# Reading a binder interface on a Kriegella response regulator

The target is a response regulator receiver domain-containing protein from Kriegella; the sequence shown may be just one domain of it.

Target: MKSVVYIIDDNMVSEFATKMVLQQSSIACDIFSFDNAEIGLENFVDSIKKGKNIPDVILLDLNMPGMDGWDFLAQLKTIAYPKNKIAIYVLSTFTSAKTREKARSHELVAGLFERPLSKINAESILSEKTD

The starting design is a 93-residue minibinder: GIDDIEDIDIKIKIMDLGEYLFIQISIEVELKDGEIEASLDALIDKDNNLLEVPFFPKNAEKLLEILKGDKDKPYETLKEQAEKLLEIVIENL

Backbone model:
């Protein structure tokens, strides 16, 4: 069964690069892209309610207009979902010590990567989901 | 204002996607009480055509507001600097 991957990133060039890297992976996945966090959150909630296309992985850009990536995570904390079955990785252009510590200490965050997603990290993420 | 700026960091990232080259020029500005980051992301095809990002990220406007305290550094100048860096990268491919 293919992993379902959400990309939540308002920058369409960065989103396209991340999508291409995932598609070039040796491991197939179904990709759903959302160009703002509110729409991403709405689709996530809907997927949980309907039991369909529930993401196995969420790739979440931190720096977005309106609701940013940290705001998305704050909203997600109020939602009941199977936390151990959904891995959330945050993406940032800069991975400063502050950002790394904030991500490391966040209960919902599985990891922090540079934006856009690298080929090595895409392979790693998708490999973990094929068990 | 410009007096709030403690540091400016600029980064260029290049990724080979096969049919496209992805280029990112990023600016991070450390302020006394926070930080702002912005990036210009671009795709270049095999014929060196620029498949440009249509818009600066949200935080570029905050950089321009901070830099407005210096009348000699308008929004167009910041955009021009990012575009020049991109052109230099393209010329050296």
């Amino acid at each position: 069964m293919k992993s379902v991957v959400y990309i939540i990133d308002d920058n369409m060039v960065s989103e396209f690069a991340t999508k291409m890297v995932l598609q070039q992976s040796s491991i197939a996945c179904d990709i759903f892209s959302f160009d703002n966090a509110e729409i991403g959150l709405e689709n996530f909630v809907d997927s949980i309610k309907k039991g369909k296309n529930i993401p196995d992985v969420i790739l979440l850009d931190l720096n977005m207009p309106g609701m940013d990536g940290w705001d998305f995570l704050a909203q997600l904390k109020t939602i009941a979902y199977p936390k151990n079955k959904i891995a959330i990785y945050v993406l940032s252009t800069f991975t400063s010590a502050k950002t790394r510590e904030k991500a490391r200490s966040h209960e919902l965050v599985a990891g922090l990567f540079e934006r856009p997603l690298s080929k090595i990290n895409a392979e790693s993420i998708l490999s973990e989901k094929t068990d | 204002g410009i007096d709030d700026i403690e540091d400016i960091d600029i980064k260029i990232k290049i990724m080979d996607l096969g049919e496209y080259l992805f280029i990112q020029i990023s600016i991070e500005v450390e302020l006394k009480d926070g930080e702002i980051e912005a990036s210009l992301d671009a795709l270049i095809d095999k014929d060196n055509n620029l498949l440009e990002v249509p818009f600066f990220p949200k935080n570029a406007e905050k950089l321009l507001e901070i830099l407005k305290g210096d009348k000699d550094k308008p929004y167009e100048t910041l955009k021009e600097q990012a575009e020049k860096l991109l052109e230099i990268v393209i010329e050296n491919l």

The target's site includes a helical stretch with Val13, Phe16, Ala17 and Met20, and loops bearing Asn11, Thr93, Phe94, Arg115 and Pro116, with Glu114 on a strand. The binder meets it mainly through four strands. All structures and outcomes here are computed, and none is measured. Each mutant is made from, and compared with, the best design at that point, called the template. Mutations always belong to the binder.

## 1. Position 39

Ser39, on the binder's third strand, hydrogen-bonds to the target's Arg115. What happens with arginine in place of Ser39?

Result: Predicted binding is weaker, and the mutant has no reliable placement on the target. A long, positive side chain may both crowd and repel Arg115. The starting design remains the template.

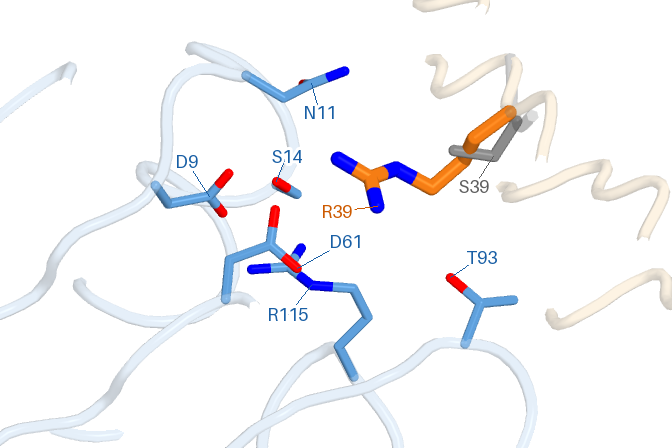
Arginine (orange) in place of Ser39 (gray), with target residues in blue, including Asn11, Thr93 and Arg115. Each close-up shows one of several predicted models, with close polar atoms joined by dashes; the text counts only contacts that most of the models share.

## 2. Position 15

On the first strand, Met15 rests against the target's Pro116. How does phenylalanine in place of Met15 fare?

Result: Predicted affinity is far lower, with no dependable model of the complex. Both residues are hydrophobic, but a rigid ring may fit less readily than a flexible chain. Methionine stays.

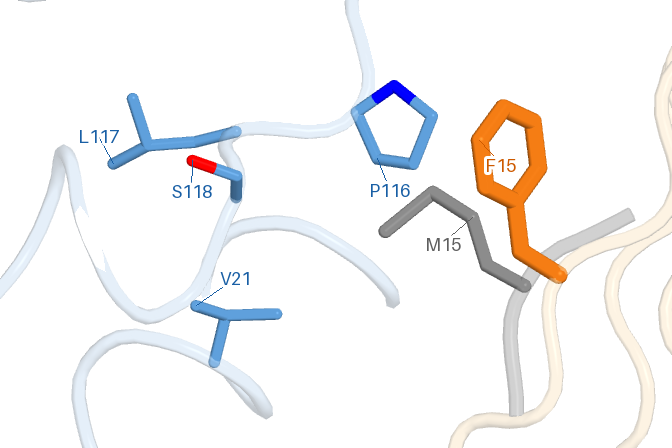
Phenylalanine in place of Met15, near the target's Val21, Pro116 and Ser118.

## 3. Positions 9 and 41

The binder's Asp9, on the first strand, touches the target's Phe94. Its Asp41, on the third, hydrogen-bonds to the target's Asn11, contacts Val13 and forms a salt bridge with Arg115. What follows from glutamate in place of Asp9 and glycine in place of Asp41?

Result: The pair is computed to be unfavorable and is dropped. The binding geometry becomes uncertain. Glycine removes the side chain behind those polar bonds and tends to destabilize strands, though Glu9 could also contribute.

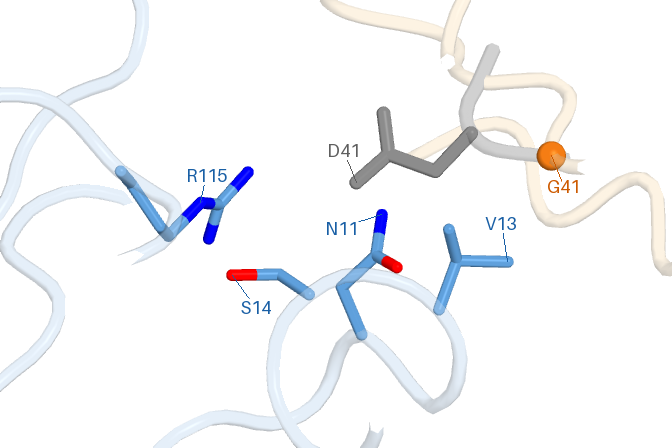
Glycine in place of Asp41, beside the target's Asn11, Val13 and Arg115.

## 4. Positions 41 and 58

Asp41 links the target's Asn11 and Arg115, while the binder's Lys58, on the fourth strand, has no regular partner on the target. What about methionine in place of Asp41 and leucine in place of Lys58?

Result: Predicted affinity is lower, so the template stands. No convincing complex emerges. Methionine cannot form aspartate's salt bridge, a plausible cost, but the mutations are not tested apart.

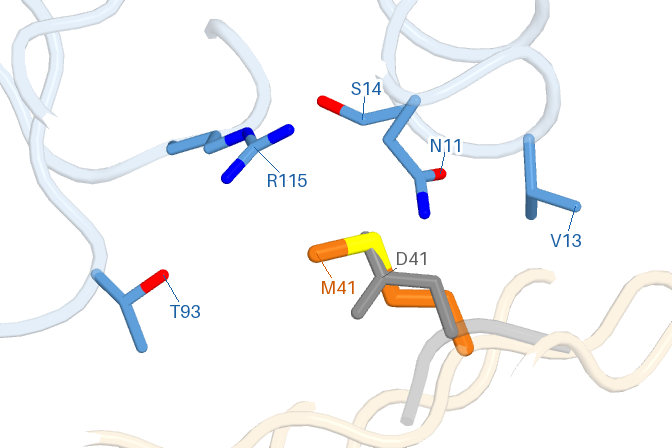
Methionine in place of Asp41, with the target's Asn11, Val13 and Arg115.

## 5. Positions 16 and 37

The backbone of the binder's Asp16 hydrogen-bonds to the target's Lys119, and its Glu37, on the third strand, lies against the target's Phe94. What do tyrosine in place of Asp16 and aspartate in place of Glu37 do?

Result: Predicted binding weakens, and neither is kept. The model cannot place this mutant with confidence. Tyrosine removes a negative charge near a lysine, and the shorter aspartate may reach Phe94 poorly; either could matter.

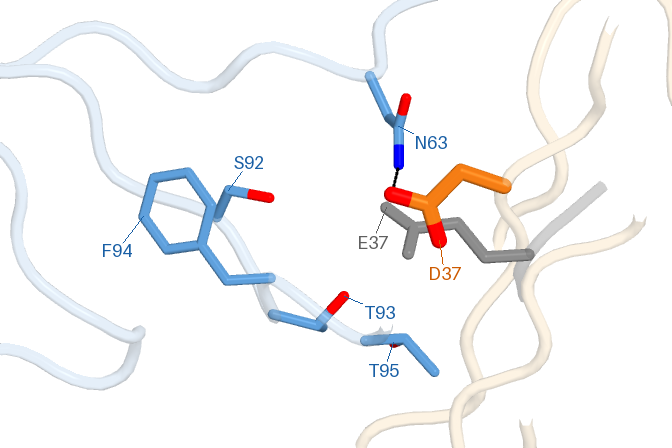
Aspartate in place of Glu37, near the target's Asn63, Thr93 and Phe94.

## 6. Position 11

The binder's Lys11, on the first strand, forms a salt bridge with the target's Glu114, hydrogen-bonds to the Thr93 backbone and leans on Thr93 and Phe94. Does arginine in place of Lys11 change anything?

Result: Predicted affinity is about the same. Arginine retains the salt bridge, hydrogen bond and Phe94 contact, suggesting that either long, positive side chain serves. The template keeps lysine.

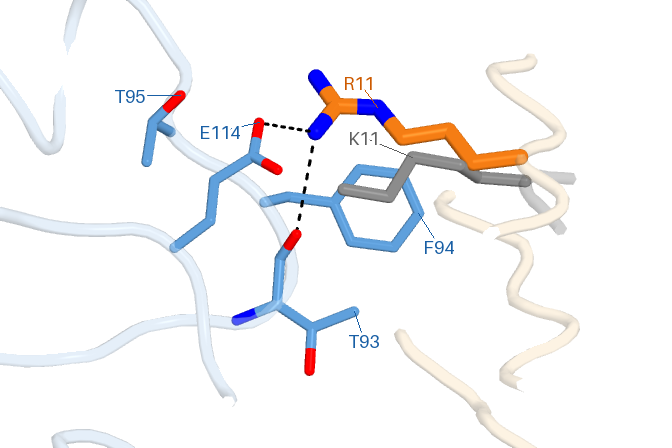
Arginine in place of Lys11, with the target's Thr93, Phe94 and Glu114.

## 7. Positions 17 and 41

Leu17, in a binder loop, sits against the target's Ala17 and Met20, and its backbone hydrogen-bonds to the target's Gln24. Asp41 still bonds to the target's Asn11 and Arg115. How do phenylalanine in place of Leu17 and tyrosine in place of Asp41 perform?

Result: Together they are computed to be unfavorable for binding and are set aside. With the docking uncertain, added bulk and lost charge are only possible explanations.

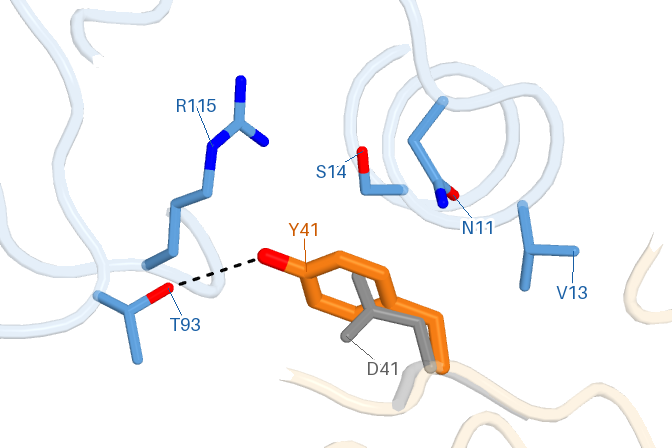
Tyrosine in place of Asp41, near the target's Asn11, Val13 and Arg115.

## 8. Positions 39 and 43

On the binder's third strand, Ser39 bonds to the target's Arg115, and Leu43 covers the target's Val13 and Phe16. What comes of isoleucine in place of Ser39 and methionine in place of Leu43?

Result: The mutant has lower predicted affinity and no well-defined binding mode, so it is discarded. Isoleucine, like the earlier arginine, is larger than serine and lacks its hydroxyl. Position 39 may need a small polar group, although Met43 may share the blame.

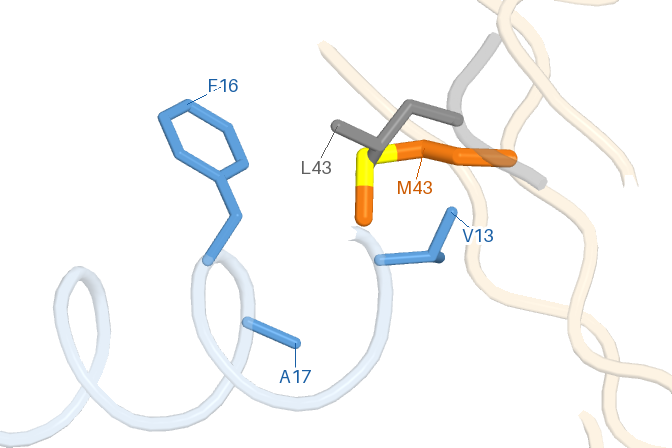
Methionine in place of Leu43, beside the target's Val13, Phe16 and Ala17.

## 9. Positions 16 and 41

The binder's Asp16 meets the target's Lys119 through its backbone, and Asp41 pairs with the target's Arg115. What is the effect of lysine in place of Asp16 and glutamate in place of Asp41?

Result: Weaker binding is predicted, without a trustworthy arrangement of the chains, and both aspartates stay. Lys16 may repel Lys119. Glu41 preserves the charge, but its extra length may misplace it.

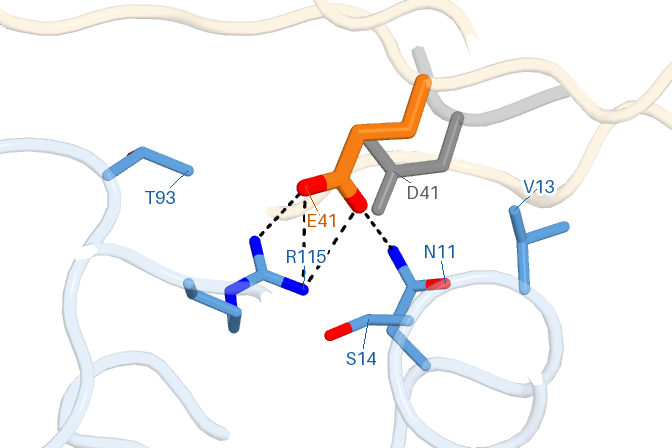
Glutamate in place of Asp41, with the target's Asn11, Val13 and Arg115.

## 10. Position 58

The binder's Lys58 makes no lasting contact with the target. What does reversing its charge, with glutamate in place of Lys58, do?

Result: Predicted binding is essentially unchanged, and lysine is retained. Glutamate finds no consistent partner either, so charge here seems to matter little.

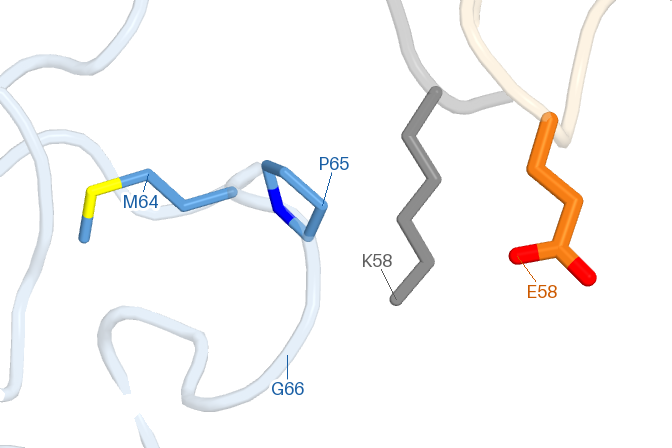
Glutamate in place of Lys58, with the target's Met64, Pro65 and Gly66.

## 11. Positions 16 and 17

The backbones of the binder's Asp16 and Leu17 bond to the target's Lys119 and Gln24, respectively, and the leucine touches the target's Ala17 and Met20. What about glutamate in place of Asp16 and phenylalanine in place of Leu17?

Result: Predicted affinity drops, and the template is unchanged. The placement is again unreliable. Charge is conserved, so shape may be the issue: both mutants carrying Phe17 lose ground, though neither isolates it.

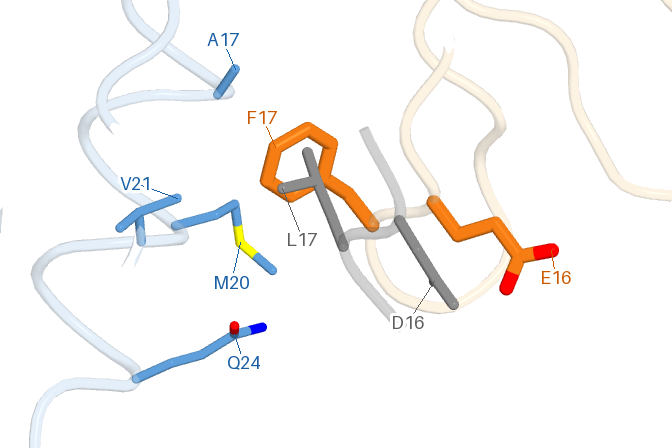
Glutamate in place of Asp16 and phenylalanine in place of Leu17, near the target's Ala17, Met20 and Gln24.

## 12. Positions 37 and 52

The binder's Glu37 touches the target's Phe94, while Glu52, on the fourth strand, has no persistent contact. What happens with glutamine in place of Glu37 and glutamine in place of Glu52?

Result: Predicted binding is stronger, and this mutant becomes the template. Gln37 stays against Phe94, Gln52 grazes the target's Val13, and the binder's Val53 reaches the target's Asn11. The binder's Lys11 and Ser26 leave Phe94, and Lys11 loses its bond to the Thr93 backbone. Neutral amides may be easier than carboxylates to settle beside hydrophobic groups, but neither mutation can claim the gain alone.

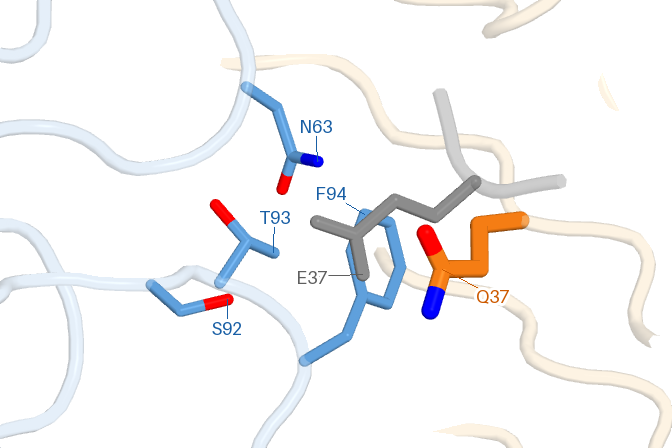
Glutamine in place of Glu37, beside the target's Asn63, Thr93 and Phe94.

## 13. Positions 11 and 15

In this template, Lys11 pairs with the target's Glu114, and Met15 lies on the target's Pro116. How do arginine in place of Lys11 and tyrosine in place of Met15 compare?

Result: The combination is computed to be unfavorable and is not adopted. Arg11 keeps the salt bridge, while Tyr15 touches Pro116 and Ser118 and hydrogen-bonds to the Pro116 backbone. These added contacts do not explain the decline. Arginine alone made little difference earlier and phenylalanine fared badly at position 15, so suspicion falls on the ring.

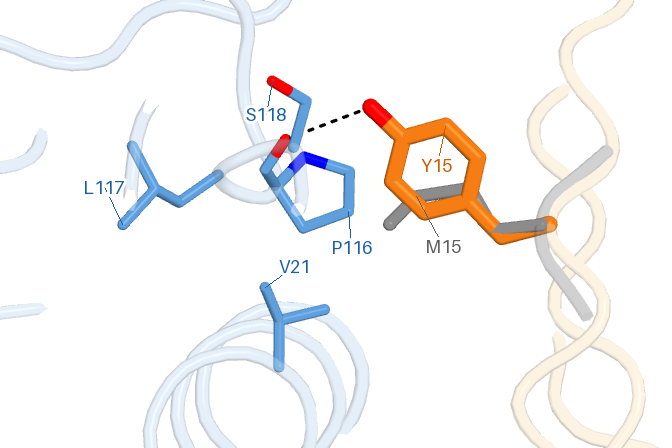
Tyrosine in place of Met15, with the target's Pro116, Leu117 and Ser118.

## 14. Position 57

Pro57, on the binder's fourth strand, does not consistently touch the target. What does alanine in place of Pro57 bring?

Result: Predicted affinity is higher, and alanine joins the template. It makes no regular contact itself, but its neighbors shift: the binder's Gln52 meets the target's Met12, and Pro54 takes over from Val53 against the target's Asn11 and Val13. Removing proline's backbone constraint may let the strand settle differently.

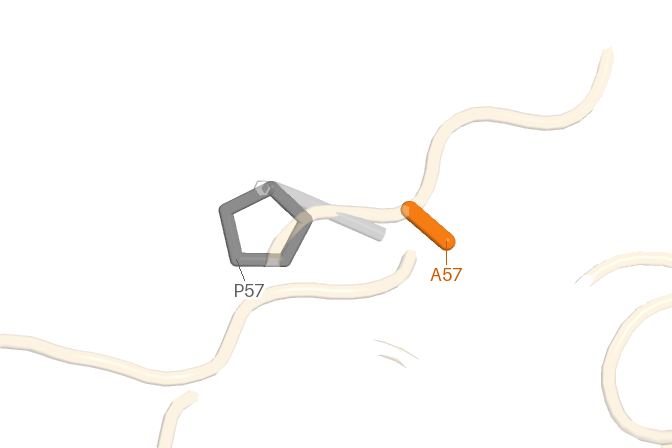
Alanine in place of Pro57, with the previous binder laid onto the new pose and no target residue close enough to draw.

## 15. Position 35

Glu35, on the binder's third strand, has no stable partner on the target. Does serine in place of Glu35 matter?

Result: The mutation is computed to be roughly neutral and is not carried forward. Serine also stays unengaged, suggesting that this position contributes little.

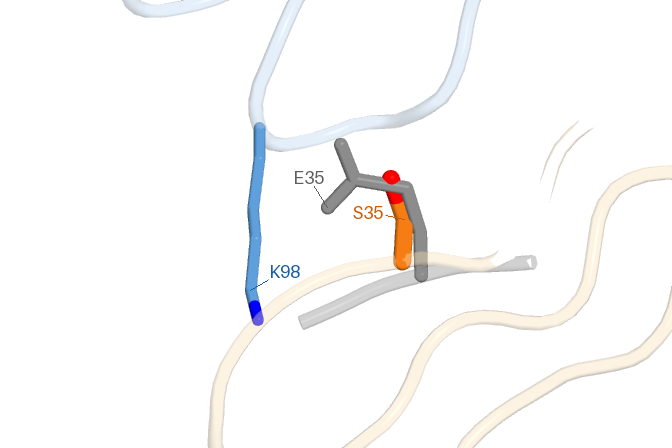
Serine in place of Glu35, with the target's Lys98.

## 16. Position 38

Ala38, on the same strand, only brushes the target's Phe94. What about valine in place of Ala38?

Result: Predicted binding holds about level, so alanine stays. Valine's contact is just as marginal; its extra carbons apparently add little to the interface.

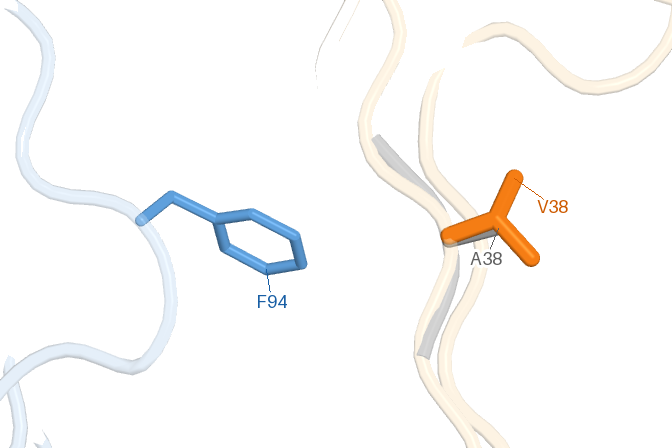
Valine in place of Ala38, near the target's Phe94.

## 17. Positions 2 and 54

Ile2, in a binder loop, lacks a regular target contact, while Pro54, on the fourth strand, rests on the target's Asn11 and Val13. What follows from glutamate in place of Ile2 and phenylalanine in place of Pro54?

Result: Predicted affinity rises, and both enter the template. Phe54 keeps those contacts and extends to the target's Asp10, while the binder's Leu43 loses touch with Val13. Glu2 remains unengaged. The ring's broader surface is a plausible cause, though Glu2 could help indirectly.

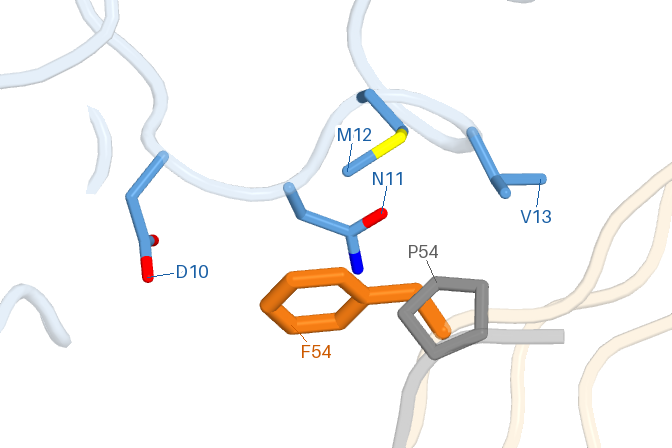
Phenylalanine in place of Pro54, beside the target's Asp10, Asn11 and Val13.

## What this target wants

The best design is mutant 17, carrying Glu2, Gln37, Gln52, Ala57 and Phe54. Its interface is modelled with confidence, and its predicted binding is far stronger than the starting design's.

Final design: GEDDIEDIDIKIKIMDLGEYLFIQISIEVELKDGEIQASLDALIDKDNNLLQVFFFAKNAEKLLEILKGDKDKPYETLKEQAEKLLEIVIENL

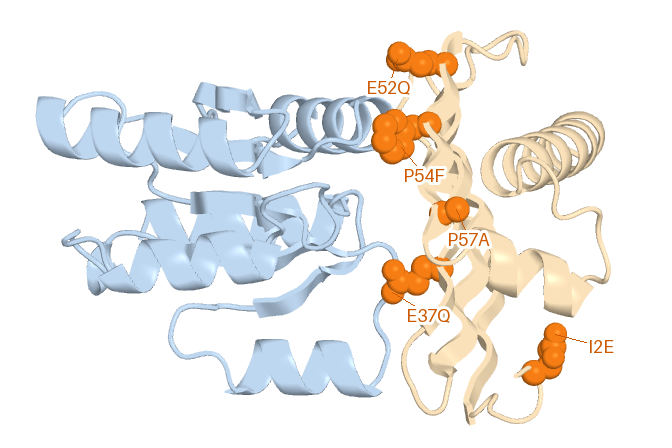
The whole final complex, with the target pale blue, the binder pale orange and side chains that differ from the start as orange spheres.

The predictions favor hydrophobic cover for the target's helical patch and Pro116. The binder's Leu17, Tyr20, Phe22 and Leu43 together cover Val13, Phe16, Ala17 and Met20, while its flexible Met15 joins Phe22 on Pro116. Around the target's Phe94 sit the binder's Glu28, Gln37, Ser39 and Phe56.

Polar partners complete the modelled interface. The target's Glu114 takes positive side chains at binder positions 11 and 13, and its Asn11 takes a hydrogen bond from the binder's short Asp41. The binder's Gln24 and Glu30 bond to the target's Thr93 and Ser96, respectively, and the backbone at binder positions 16 and 17 bonds to the target's Lys119 and Gln24.

The predictions also favor alanine over proline at binder position 57, neutral glutamines at 37 and 52 as a pair, and a ring at 54, tested only alongside Glu2. They argue against rings at 15 and larger residues at 39. Replacing the binder's Asp16, Leu17 or Asp41 also looks best avoided, although that evidence comes entirely from double mutants.